The target is a fimbrial protein from Vibrio, or possibly one domain of it: MIKKLSSFLLMAVFSFSVNAACNKDECVGKGNEVVTSLMVHEGGVYVIPPEGSRNNLDCRLDGHSMTLNHSHPYFKEVYSTILTAMATNNKLMVRIKNGSQGCQVAYARIYY

The starting binder is a nanobody: QVQLQESGGGLVQAGGSLRLSCTTSGFTFSIDELSWFRQAPGEEREFVGAILWLGSYTDYADSVKGRFTISRDNAKNTFYLQMNSLKTEDTAVYYCAAYVPSLDPNDFGPSKYYWGQGTQVTVSS

Computed backbone of the complex, before any changes:
């Protein structure tokens, strides 16, 4: 009986500890957790992913950042998607270009 | 029952060309990317290039950019890797892959690759 109650409590605690994470290919989580910092600059946007797993990405971060360059053919659309996910705190996935310098953002997906 | 099957591998001389095909079947859900990877003996599998499901965006590894082109024919559920100006360093087993996201807003697990069996490409000098 006590073990069953402890199991239910542990499951509830684990549900509260869902954090954004990066693997080799993408970062995924709630929008405010996938993007810990965002900086707009003349070349585009720096998007800082979660500290604990960002080095798992199969690309070279620019400092701590993924980069979304103005040269991206869908720059405005991707930027708007990321901003919307941050504002709503919906699930966001950000895909990087494998092997890229600056961990260039390939695309993003918002969920609702 | 999801399957990807490569074909078109073989032996080719340096400077030559080869076209690989990948046929997809059994996918009843959205695919974000169709991609090619390669693996030389004793090496890790490396990304070669990808095309988005809708075909408007392609990405290539720097080592093949300008020499390799990905295209697809949705009517045939087939996509292709056209390899030109082949080098001996391009010798590898080539894999096609499908990158499939979770579409569940509550599933924070990673997207998955579904892999083909591989086809050998050998570039002789």
């Amino acid at each position: 009986m006590i073990k069953k109650l402890s199991s239910f409590l542990l499951m509830a605690v684990f549900s509260f500890s869902v954090n954004a994470a990066c693997n080799k290919d993408e970062c995924v989580g709630k929008g405010n957790e996938v993007v810990t910092s965002l900086m707009v600059h003349e070349g585009g946007v720096y998007v800082i992913p979660p500290e604990g797993s960002r080095n798992n990405l199969d690309c070279r971060l620019d400092g701590h950042s993924m980069t979304l360059n103005h040269s991206h053919p869908y720059f405005k659309e991707v930027y708007s998607t990321i901003l919307t996910a941050m504002a709503t705190n919906n699930k966001l996935m950000v895909r990087i270009k494998n092997g890229s310098q600056g961990c260039q953002v390939a695309y993003a997906r918002i969920y609702y | 029952q999801v399957q990807l099957q490569e074909s078109g591998g073989g032996l080719v001389q340096a400077g030559g060309s080869l076209r690989l095909s990948c046929t997809t079947s059994g996918f009843t859900f959205s695919i974000d990317e169709l991609s090619w990877f390669r693996q030389a003996p004793g090496e890790e599998r490396e990304f070669v290039g990808a095309i988005l499901w809708l075909g408007s965006y392609t990405d290539y590894a720097d080592s093949v950019k300008g020499r390799f082109t990905i295209s697809r024919d949705n009517a045939k559920n087939t996509f292709y890797l056209q390899m030109n100006s082949l080098k001996t360093e391009d010798t590898a087993v080539y894999y096609c892959a499908a990158y499939v996201p979770s579409l569940d807003p509550n599933d924070f697990g990673p997207s998955k690759y579904y892999w083909g069996q591989g086809t050998q490409v050998t570039v002789s000098s």

Residues are numbered sequentially along each chain, not by an antibody scheme. The site consists of target strands and nearby loops, with basic K91, R95 and R109, acidic D25 and E26, and aromatic Y107 and Y111. The binder's CDR1 pairs D32 with target R109 and E33 with target R95. CDR2 lies against target Y107 and K97, and CDR3 supplies contacts from positions 99 through 113. All structures and binding outcomes here come from prediction, not measurement. Each design is compared with its parent, the best binder up to that point.

The first design changes L to V at position 103, with no net effect on predicted binding. Leucine rests against target R109, whereas the shorter valine only grazes target Y111. The leucine contact thus appears dispensable, and the starting binder remains the parent.

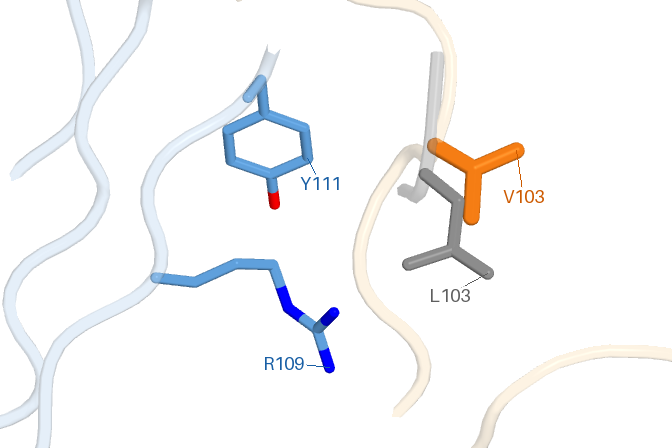
L to V at position 103, with the old side chain gray, the new one orange, and target R109 and Y111 blue. In every panel, a dashed line is a polar contact in that particular model; the text follows the consensus of the predictions, so the two can differ.

Introducing S to Q at position 102 and D to S at 104 improves the modelled grip. Position 102 keeps its backbone hydrogen bond to target Y111 and adds one to target K91, while 104 retains its own to K91. The added bond may explain the gain, though neither change is tested alone. This design becomes the parent.

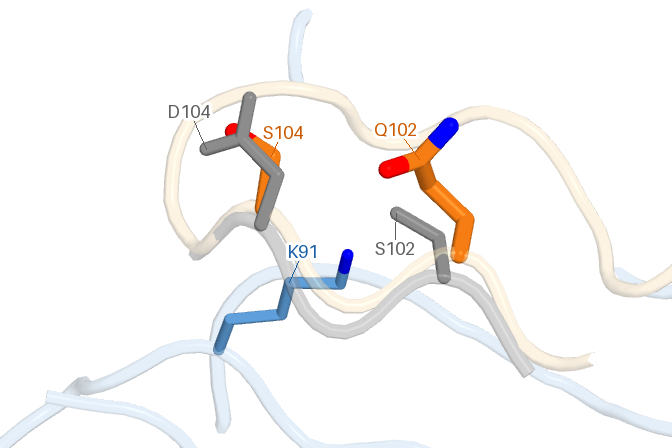
S to Q at position 102 and D to S at 104, beside target K91.

Combining Y to D at position 57, L to F at 103, D to N at 107 and G to F at 109 is expected to impair binding severely. In the parent, Y57 hydrogen-bonds to target K97, L103 meets target R109, D107 bonds to target K91, and G109 brushes target V28. No reliable complex emerges, so the cause cannot be assigned.

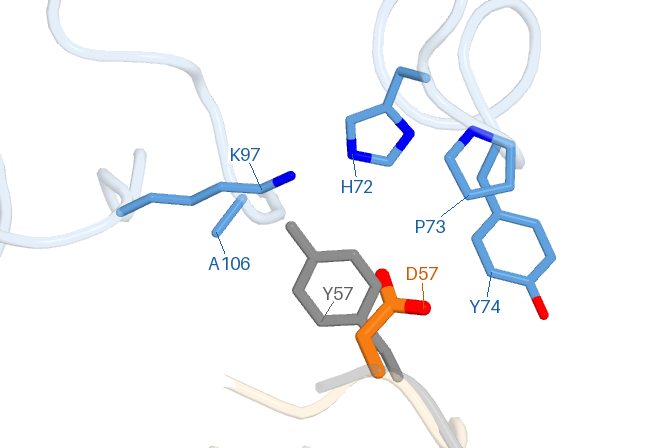
Y to D at position 57, with target H72, P73, Y74, K97 and A106.

A design carrying P to A at position 101 underperforms the parent in predicted binding. Proline packs against target R109, but alanine only skims target R109 and Y111. The ring probably supplies both contact surface and stiffness to CDR3.

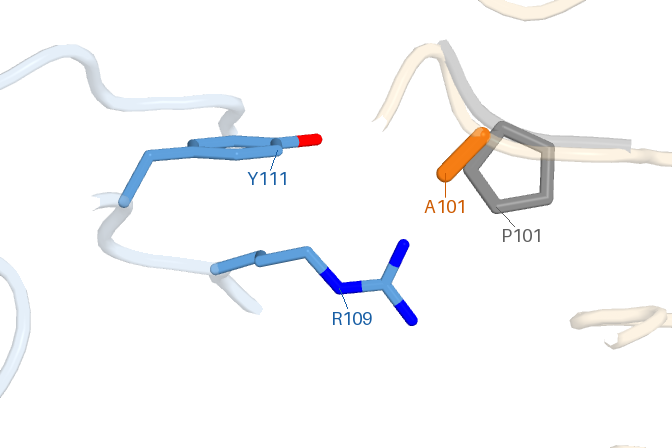
P to A at position 101, near target R109 and Y111.

With Y to L at position 99, Q to S at 102, L to D at 103 and S to D at 104, computed binding is greatly diminished. The binder cannot be placed with confidence. Leucine cannot reproduce the hydrogen bond from Y99 to target E26 and may fit less well against target D25 and R95, but the other changes could also contribute.

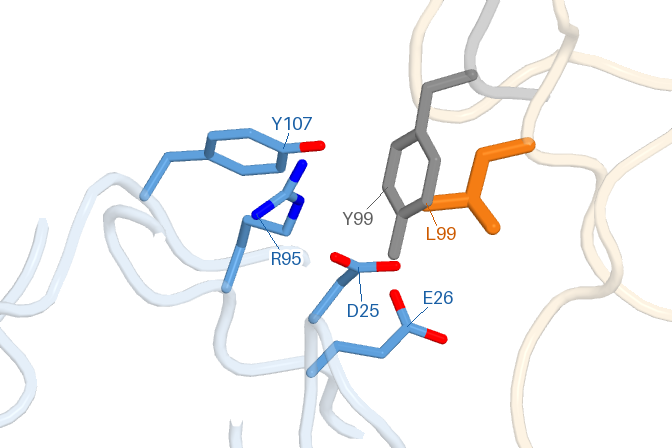
Y to L at position 99, with target D25, E26, R95 and Y107.

Predicted binding with L to F at position 52, Y to H at 57, P to I at 105 and Y to F at 113 worsens. The parent's residues contact target Y107, K97, Y112 and R95, respectively. Phenylalanine at 113 lacks a hydroxyl to offer R95, but the new arrangement is too uncertain to establish a cause.

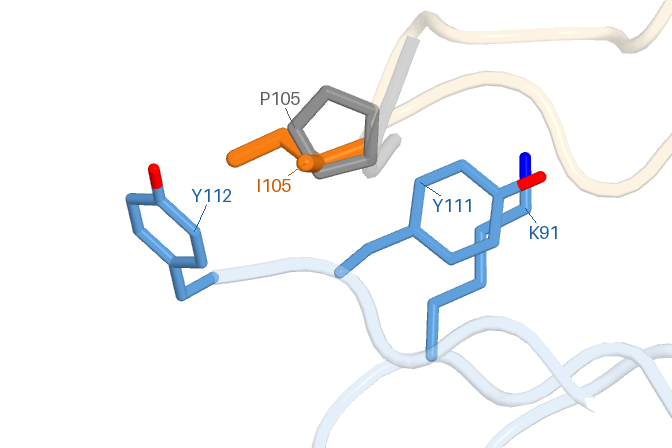
P to I at position 105, near target K91, Y111 and Y112.

Changing P to F at position 110 brings a large enhancement in predicted binding. Proline scarcely reaches target N23 and E26, whereas phenylalanine lies across target A21, C22, N23, E26 and V28. Its broad ring plausibly buries a partly nonpolar patch that proline leaves open. This design becomes the parent.

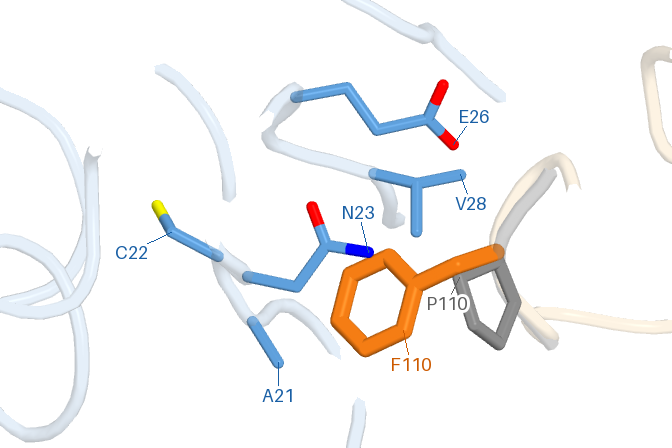
P to F at position 110, with target A21, C22, N23, E26 and V28.

Adding E to D at position 33, Q to D at 102, L to S at 103 and N to T at 106 tightens the modelled grip. D33 preserves the salt bridge to target R95 and the contacts with target Y107, while D102 gains a salt bridge to target K91. S103 gives up the packing against target R109, and T106 makes only glancing contact. The new charge pair is a reasonable explanation, although the changes act together. All four pass into the new parent.

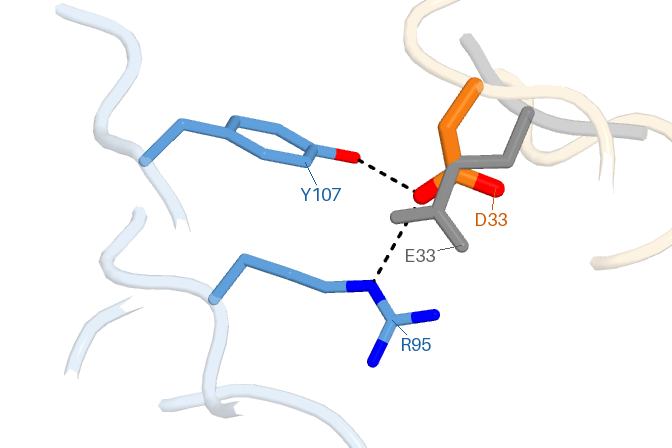
E to D at position 33, beside target R95 and Y107.

S to W at position 104 is expected to impair binding. Both residues make a backbone hydrogen bond to target K91, and the bulky indole gains nothing further. The contacts do not explain the loss.

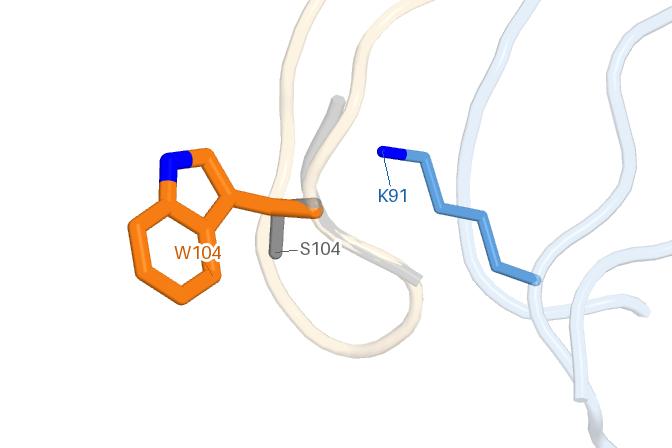
S to W at position 104, beside target K91.

A design with D to E at position 33, D to P at 102, S to G at 103 and Y to F at 113 falls short of the parent in predicted binding. E33 keeps the same partners and G103 has none. P102 loses the salt bridge to target K91 and the backbone bond to target Y111, while F113 loses the hydrogen bond to target R95. These polar losses may account for the decline.

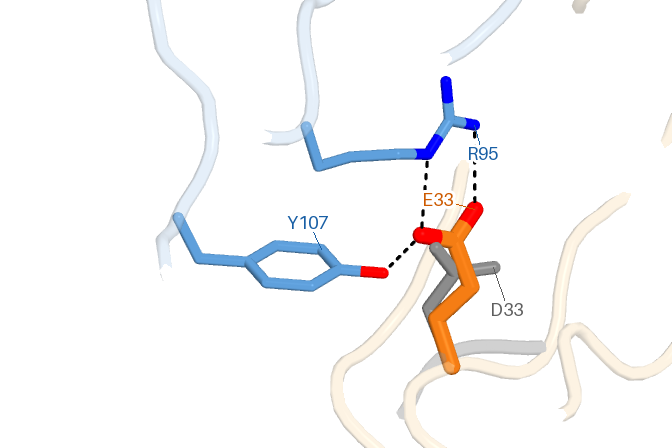
D to E at position 33, with target R95 and Y107.

With D to E at position 32, computed binding is sharply diminished. Aspartate lies against target Y107 and pairs with target R109, but glutamate holds no stable contact. Since the charge is unchanged, the extra methylene apparently spoils the fit.

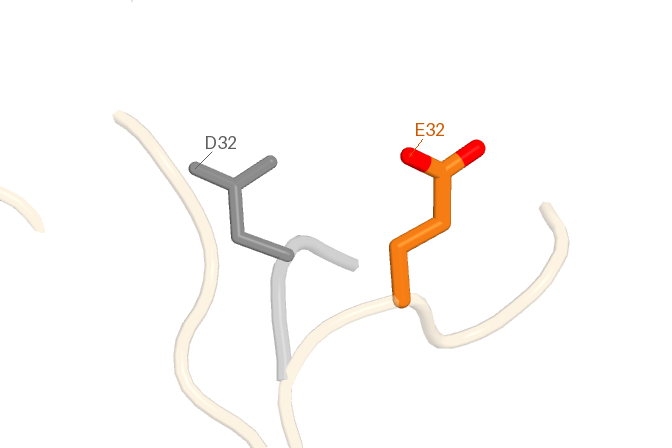
D to E at position 32, with the old binder laid onto the new pose and no target residue close enough to draw.

Predicted binding with D to E at position 33, S to D at 104, T to Y at 106 and G to S at 109 worsens greatly. Positions 33 and 104 keep their interactions, while 106 and 109 shed only faint ones. Elsewhere, binder Y57 leaves target H72 and Y74, and binder F108 shifts. Altered loop placement may matter, since the local contacts explain little.

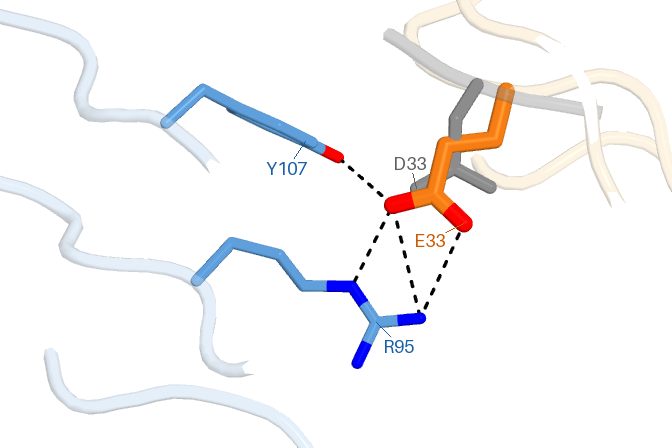
D to E at position 33, near target R95 and Y107.

Changing D to I at position 102 impairs predicted binding. The backbone bond to target Y111 survives, but uncharged isoleucine cannot form the salt bridge to target K91, and binder F108 moves off target A20, A21 and V28. This single change supports a role for the acid at 102.

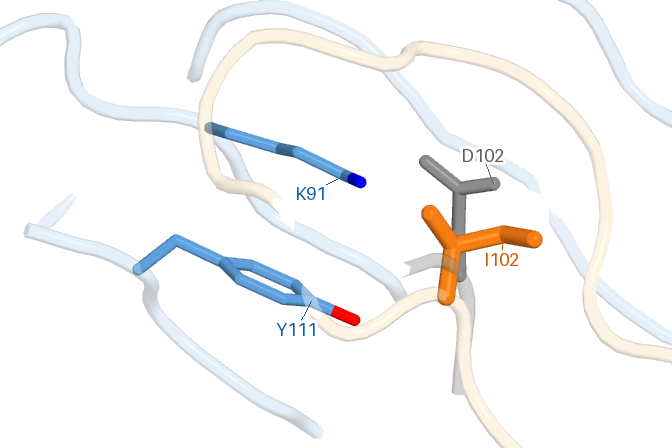
D to I at position 102, with target K91 and Y111.

Introducing D to Y at position 32 greatly loosens the modelled grip. Tyrosine packs against target M93, Y107 and R109 and hydrogen-bonds to R109, but the salt bridge is gone. Taken with the glutamate result, this suggests that the position needs both negative charge and a short side chain.

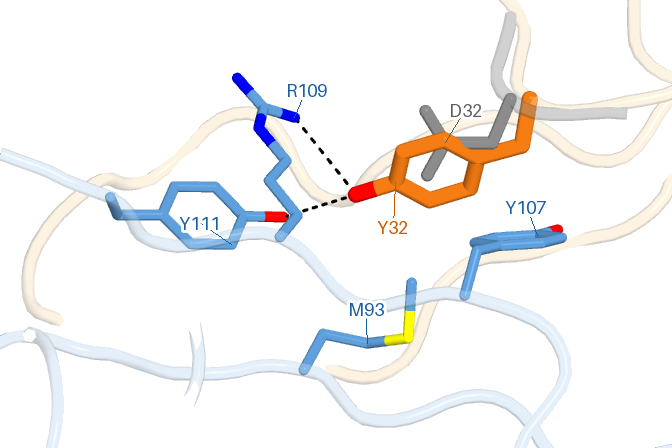
D to Y at position 32, with target M93, Y107, R109 and Y111.

P to D at position 101 together with F to S at 110 is expected to weaken binding severely. No dependable placement is found. The changes remove the proline beside target R109 and the ring covering the patch around target V28, so lost packing is a likely cause.

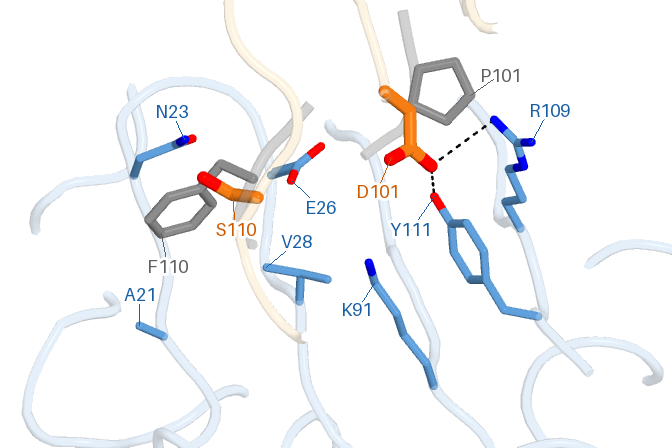
F to S at position 110 and P to D at 101, with target residues including A21, E26, V28 and R109.

A design carrying D to E at position 33 and S to G at 103 trails the parent in predicted binding. Neither position changes partners, but binder F47 loses target N98, and binder Y57 loses target H72 and Y74. A longer acid or a more flexible loop may shift how the binder sits.

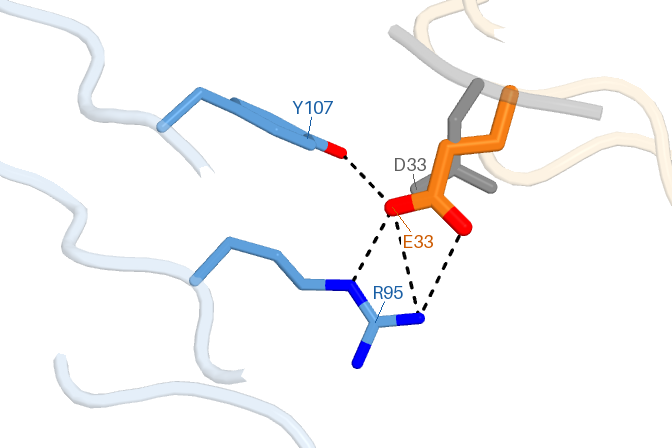
D to E at position 33, alongside target R95 and Y107.

With L to P at position 52 and F to S at 110, computed binding is much diminished. P52 loses target Y107, as does binder D33, and S110 retains only target E26 from the phenylalanine's patch. Packing thus shrinks in two regions, and either may contribute.

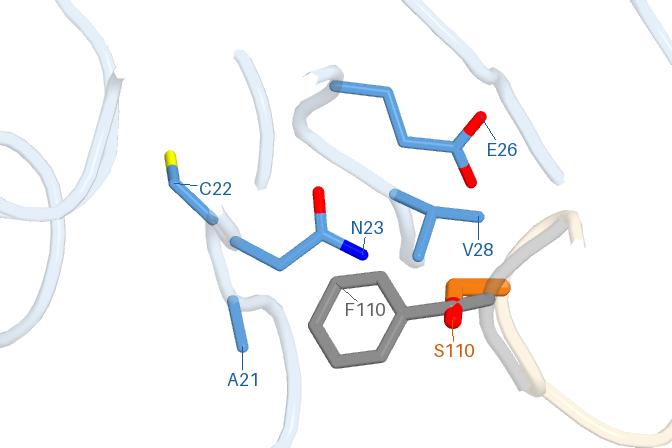
F to S at position 110, with target A21, C22, N23, E26 and V28.

The best design carries E to D at position 33, S to D at 102, L to S at 103, D to S at 104, N to T at 106 and P to F at 110. It has a confidently modelled interface and is predicted to bind far better than the starting nanobody: QVQLQESGGGLVQAGGSLRLSCTTSGFTFSIDDLSWFRQAPGEEREFVGAILWLGSYTDYADSVKGRFTISRDNAKNTFYLQMNSLKTEDTAVYYCAAYVPDSSPTDFGFSKYYWGQGTQVTVSS

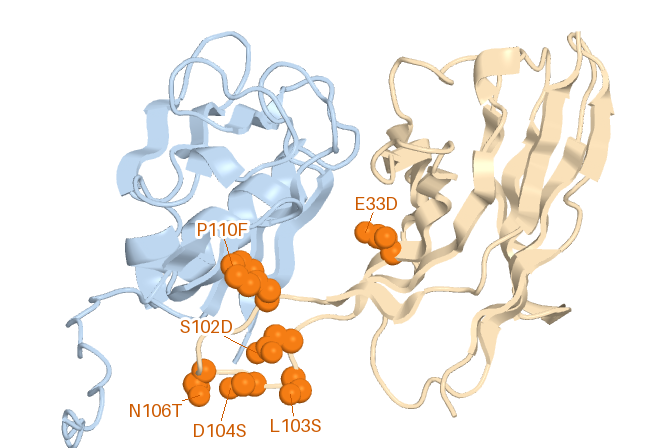
The final complex, with the target pale blue, the binder pale orange and side chains that differ from the start as orange spheres.

The predictions favor a binder that meets this target's basic residues with short acids: D32 for target R109, D33 for target R95 and D102 for target K91. The case for aspartate is clearest at 32, while its advantage over glutamate at 33 is never isolated. They also favor a broad aromatic ring at 110, covering the patch around target A21 and V28, and proline at 101 against target R109. Binder L52, Y57, Y99 and Y113 supply further packing or hydrogen bonds and seem worth keeping, though they are only changed in combination. Position 103 appears to need no large side chain. The changes to avoid are a longer or aromatic residue at 32, a nonpolar one at 102, tryptophan's bulk at 104, and loss of the ring at 101 or 110.